Side-chain swaps in a minibinder against a ParE-like toxin

The target is a bacterial ParE-like toxin domain-containing protein. Its site combines hydrophobic strand residues, an acidic loop and helical segments from both ends of the chain.

Target sequence: MKHYTSSDFWELYWKLPIEIRELADKNYELLKENPRHPSIRLKRIEELWSARVGQNYRVIGIDAPDGIQWIWIGSHADYDKFIA

Starting minibinder, 93 residues: MRPETRELFERVLARLAEVRAAKAREGKTGNAALLAAMYRRTLRVKENSERYSERELVKVLKGMAEGMRNFAKDEKQRSLLAAIEAMERELNQ

The binder docks mainly through its second helix. There Ala33, Leu34, Ala37 and Met38 cover the target's Leu48, Ile60, Ile62, Trp72 and Phe82, while binder Arg40 and Arg44 form salt bridges with target Glu47 and Glu46. All structures and binding effects here are computed, and would take experiments to confirm. Each candidate makes one swap in the template, the best design so far, and is compared with it.

The first candidate carries p.Met64Lys in the binder's third helix, where methionine only grazes target Lys81 and Phe82. Predicted binding is much stronger, and this becomes the template. Lys64 hydrogen-bonds to the backbone of target Lys81, Phe82 and Ala84, and binder Arg41 gains a bond to the backbone of target Ile83. The lysine's positive charge probably suits the carbonyls exposed where the target's last helix ends.

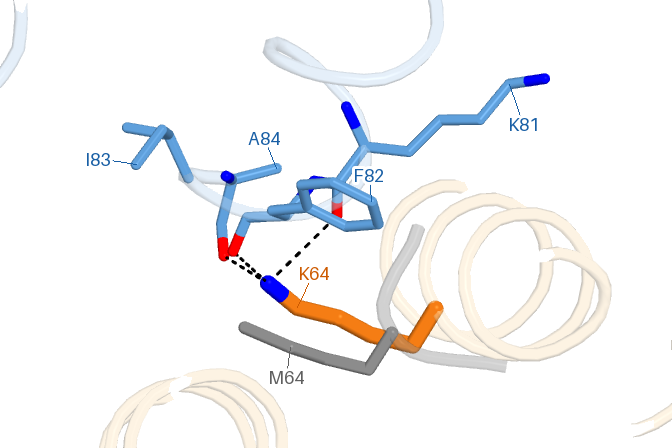
The p.Met64Lys swap, with the old side chain gray, the new one orange and target Lys81 to Ala84 blue. In every panel, a dashed line is a polar contact in that particular model; the text goes by what most predictions agree on, which may be fewer bonds.

The swap p.Lys64Glu reverses the charge of the residue bonded to that backbone. The predicted effect is strongly negative. No reliable bound arrangement emerges, plausibly because a carboxylate cannot donate hydrogen bonds and is repelled by the carbonyl oxygens.

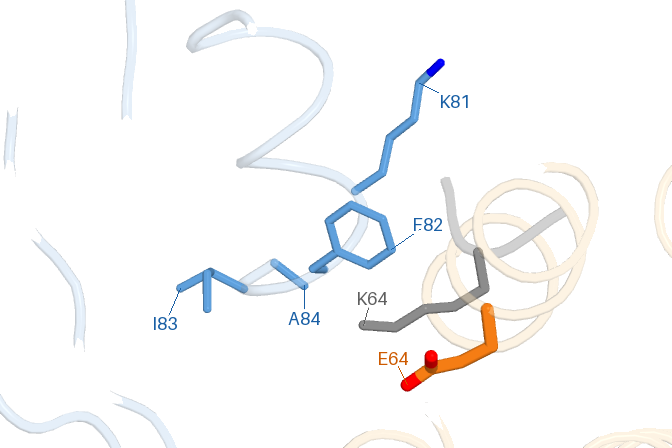
The p.Lys64Glu swap beside target Lys81 to Ala84.

In the second helix, p.Leu34Ser replaces a leucine resting against target Ile60, Trp72 and Phe82. This candidate is far less likely to bind, by the model. Its placement on the target is uncertain; small, polar serine presumably leaves the hydrophobic patch unfilled.

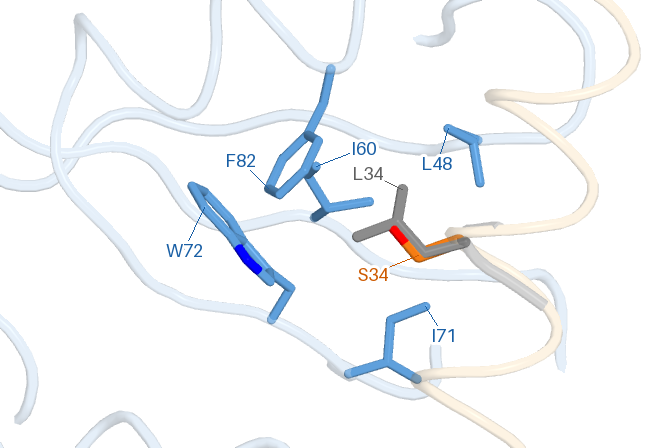
The p.Leu34Ser swap with target Ile60, Trp72 and Phe82.

One turn along, p.Ala37Phe changes an alanine touching target Glu47 and Leu48. It is predicted to improve binding and joins Lys64 in the template. The ring keeps those neighbors and also reaches target Ile45, Glu46 and Ile83, probably filling space that a methyl group leaves open.

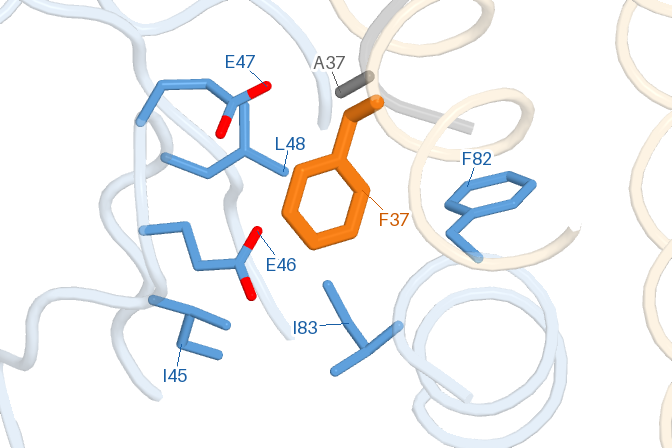
The p.Ala37Phe swap among target Ile45 to Leu48, Phe82 and Ile83.

In the third helix, p.Gly63Ala alters a glycine that scarcely meets target Lys81. The predicted effect is positive, and Ala63 is carried forward. Its methyl sits against Lys81, while binder Arg41 and Lys64 gain packing with target Ile83 and Ala84, respectively. Both the closer fit and alanine's preference for helices may contribute.

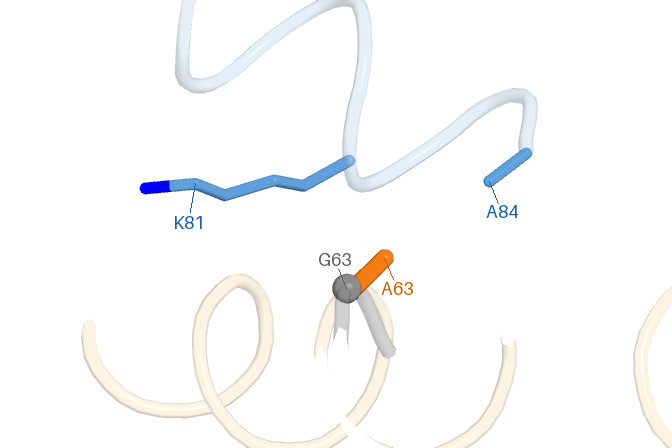
The p.Gly63Ala swap near target Lys81 and Ala84.

Near the start of the second helix, p.Gly30Leu replaces a glycine in faint contact with target Asp8 and Ile71. Predicted binding is weaker. Leucine settles against Ile71, but binder Leu34 loses target Ile60 and binder Lys28 loses Asp8, suggesting that the added bulk shifts its neighbors.

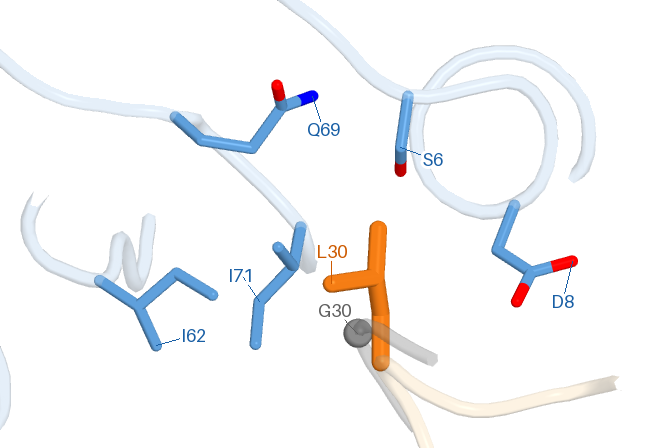
The p.Gly30Leu swap with target Asp8, Ile62 and Ile71.

The swap p.Gly67Trp changes a third-helix glycine that brushes target Lys81 and Phe82. It is predicted to be deleterious. Tryptophan lies against both and against target Asp78, also hydrogen-bonding to the Asp78 backbone. Binder Phe37 trades target Ile83 for Phe82, and binder Asn70 and Lys28 lose Phe82 and Asp8, respectively. Accommodating the ring may cost more than its contacts return.

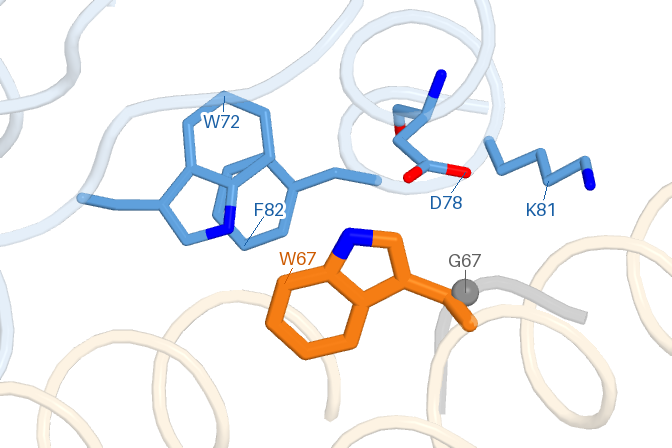
The p.Gly67Trp swap with target Trp72, Asp78, Lys81 and Phe82.

With p.Leu34Arg, a charged residue takes the leucine's place against target Ile60, Trp72 and Phe82. The swap is predicted to impair binding severely. Arginine still meets the aromatic residues but contacts target Ile71 in place of Ile60, and binder Arg41 loses its packing with target Ile83. Burying a charge in this nonpolar patch is probably costly.

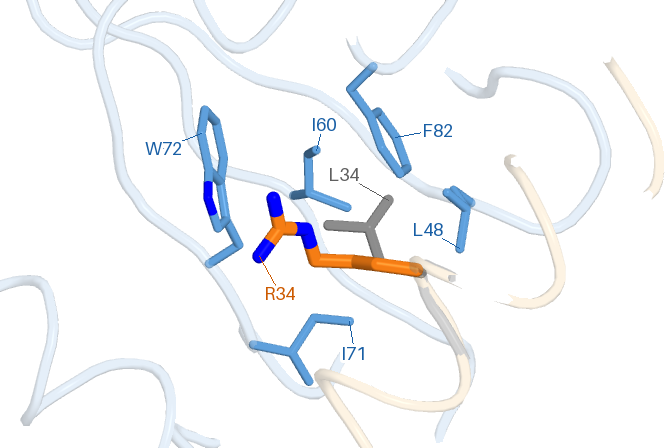
The p.Leu34Arg swap with target Ile60, Ile71, Trp72 and Phe82.

The swap p.Gly67Gln revisits the glycine lying just within reach of target Lys81 and Phe82. It is predicted to be neutral, so the template keeps glycine. Glutamine contacts both and hydrogen-bonds to the backbone of target Asp78. These gains may be offset as binder Asn70 parts from Phe82 and binder Lys28 from target Asp8.

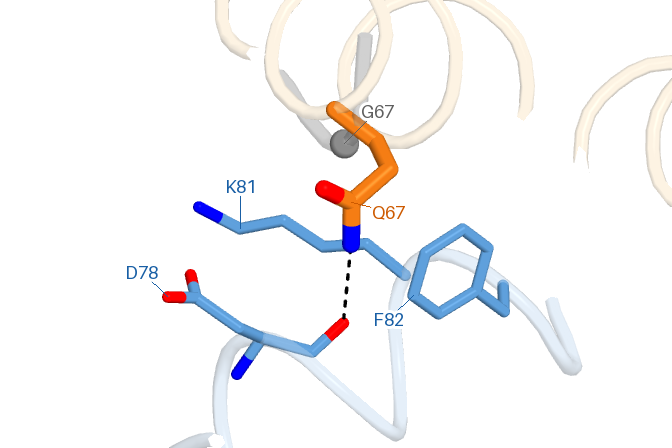
The p.Gly67Gln swap beside target Asp78, Lys81 and Phe82.

In the second helix, p.Met38Gly removes a side chain that leans on target Phe82. Predicted binding is much weaker. Glycine makes no lasting contact, and binder Leu34 also loses Phe82. Uncovering that ring and making the helix more flexible are both plausible causes.

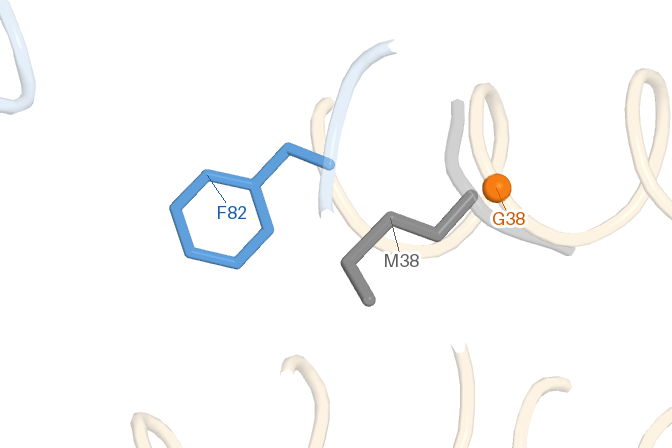
The p.Met38Gly swap next to target Phe82.

Earlier in that helix, p.Asn31Ala shortens a residue lying against target Asp8. Predicted binding is about the same, and Asn31 stays. Alanine hydrogen-bonds to Asp8 through its backbone, which suggests that the asparagine side chain is dispensable.

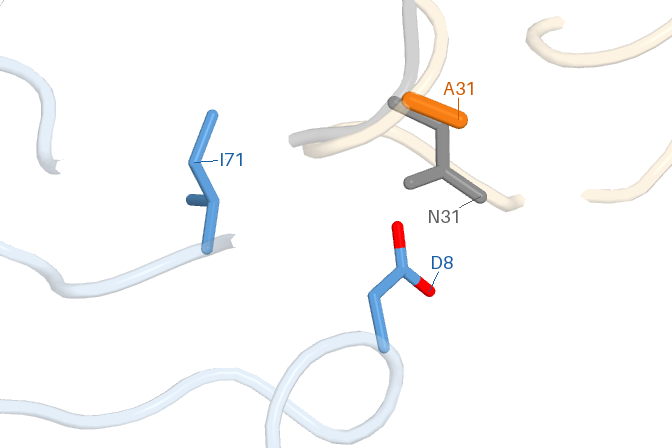
The p.Asn31Ala swap near target Asp8 and Ile71.

In the preceding loop, p.Lys28Ala trims a lysine that also rests on target Asp8. The predicted effect is neutral, and the template is unchanged. Alanine hardly reaches Asp8, so this contact seems to contribute little.

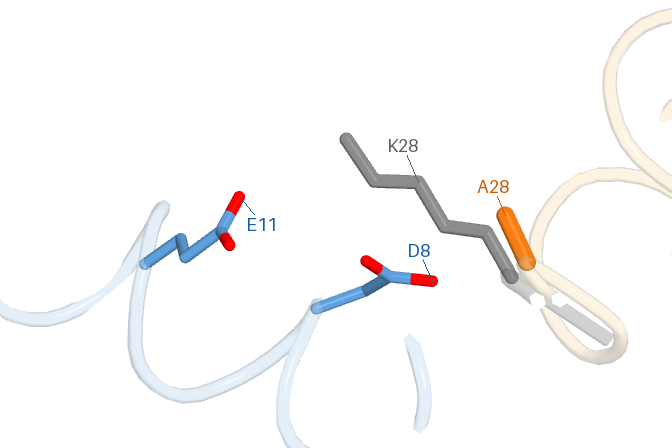
The p.Lys28Ala swap with target Asp8 and Glu11.

The swap p.Leu34Phe puts an aromatic ring where leucine meets target Ile60, Trp72 and Phe82. By the model, the candidate is much less likely to bind. Phenylalanine keeps those contacts and adds target Leu48, but binder Lys64 loses its hydrogen bond to the backbone of target Lys81. The larger ring may disturb the seating, although the contacts do not fully explain so large an effect.

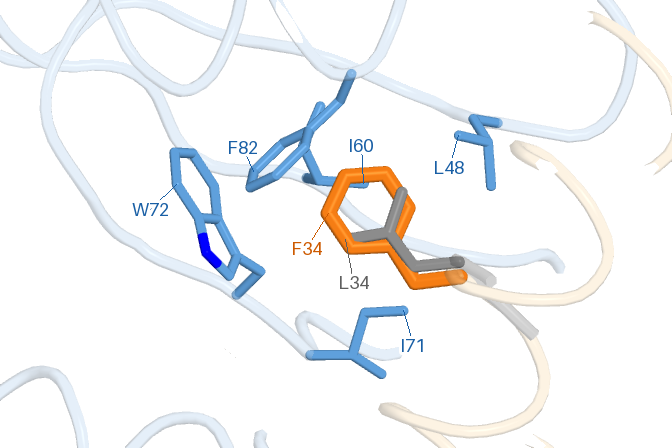
The p.Leu34Phe swap among target Leu48, Ile60, Trp72 and Phe82.

With p.Phe37Asp, an acid replaces the ring spanning target Ile45 to Leu48 and Ile83. This is predicted to be strongly deleterious. Aspartate touches only target Phe82, and binder Arg41 loses its bond to the Ile83 backbone. Lost hydrophobic packing and repulsion from target Glu46 and Glu47 are the likely reasons.

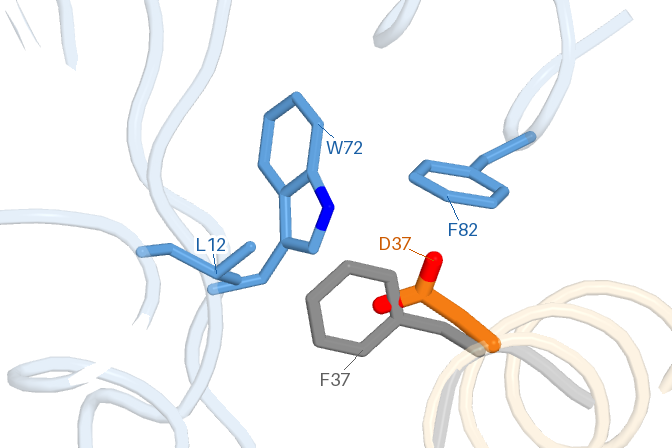
The p.Phe37Asp swap, with the old binder overlaid on the new pose, near target Leu12, Trp72 and Phe82.

The swap p.Gly67Met adds a flexible, nonpolar side chain where glycine skims target Lys81 and Phe82. The predicted effect is negative. Methionine contacts target Trp72, Asp78 and Phe82, while binder Asn70 and Lys28 lose their packing. The neutral glutamine candidate shares those losses, so they cannot alone explain the result.

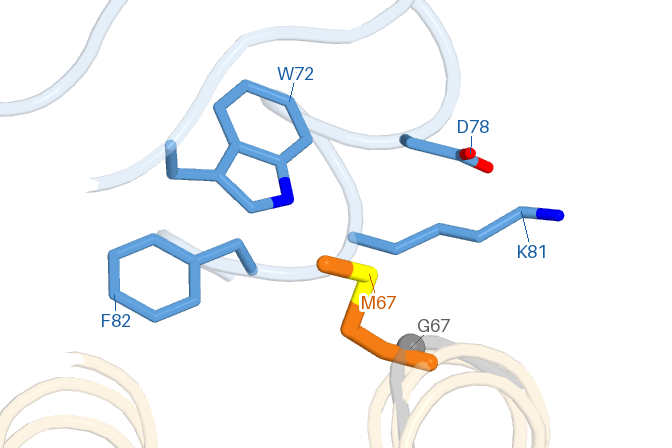
The p.Gly67Met swap with target Trp72, Asp78, Lys81 and Phe82.

In p.Lys64Trp, an indole replaces the lysine bonded to the backbone of target Lys81, Phe82 and Ala84. Predicted binding is far weaker. Tryptophan makes only glancing contact with Lys81 and Phe82, and binder Ala63 and Phe37 lose target Lys81 and Ile45, respectively. As with the original methionine, nonpolar bulk appears to be no substitute for a charged hydrogen-bond donor.

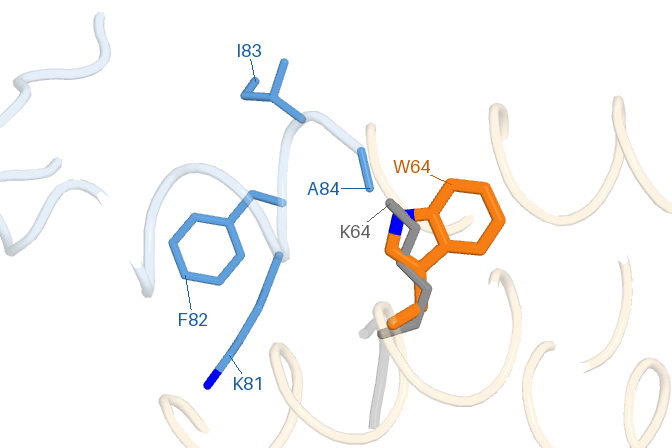
The p.Lys64Trp swap beside target Lys81 to Ala84.

The swap p.Lys28Gln removes the charge from the loop residue touching target Asp8. Predicted binding is essentially unchanged, and the template retains lysine. Glutamine keeps the contact, again suggesting that the charge matters little here.

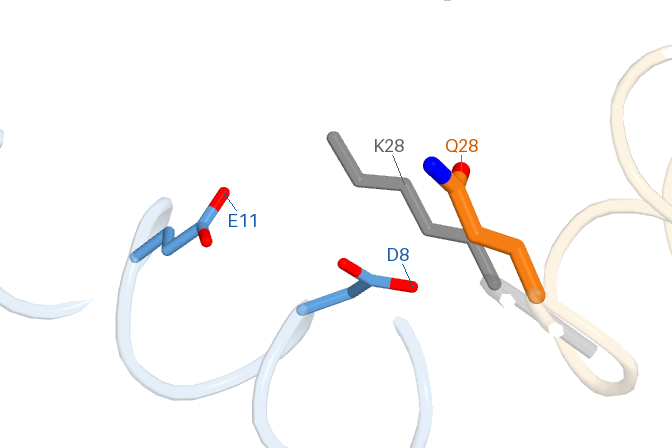
The p.Lys28Gln swap with target Asp8 and Glu11.

The best design combines p.Met64Lys, p.Ala37Phe and p.Gly63Ala. Its predicted binding is much stronger than that of the starting design, and its interface is modelled with confidence.

Final sequence: MRPETRELFERVLARLAEVRAAKAREGKTGNAALLAFMYRRTLRVKENSERYSERELVKVLKAKAEGMRNFAKDEKQRSLLAAIEAMERELNQ

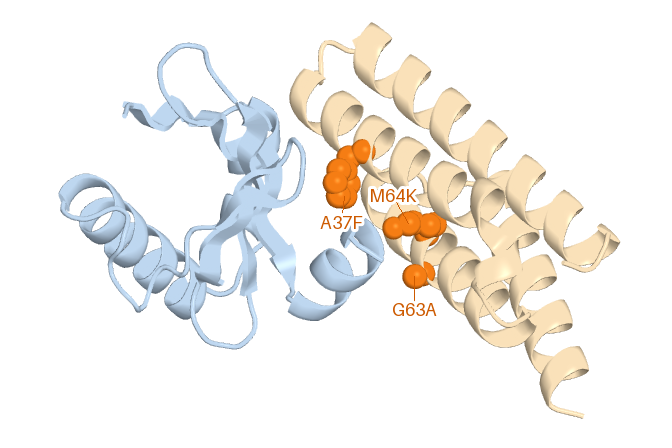
The final complex, with the target pale blue, the binder pale orange and the side chains that differ from the start as orange spheres.

The predictions favor a closely fitted hydrophobic face on the binder's second helix. Position 34 prefers leucine against target Ile60, Trp72 and Phe82; position 37 benefits from phenylalanine reaching target Ile45, Leu48 and Ile83; and Met38 supplies nonpolar cover for Phe82. Alongside them, binder Arg40, Arg41 and Arg44 pair with the target's acidic loop, though no swap tests their contribution.

On the third helix, the predictions favor lysine at 64, bonding to the backbone at the target chain's end, and alanine at 63 against target Lys81. Binder Glu66 forms a salt bridge with that same Lys81, and binder Asn70 and Phe71 adjoin target Phe82, all likewise untested. Binder positions 28 and 31 tolerate the swaps tried. The predictions argue against serine, arginine or phenylalanine at 34, an acid at 37, glycine at 38, and acidic or hydrophobic residues at 64. They also disfavor large hydrophobic side chains at 30 and 67, even though these make new contacts with the target.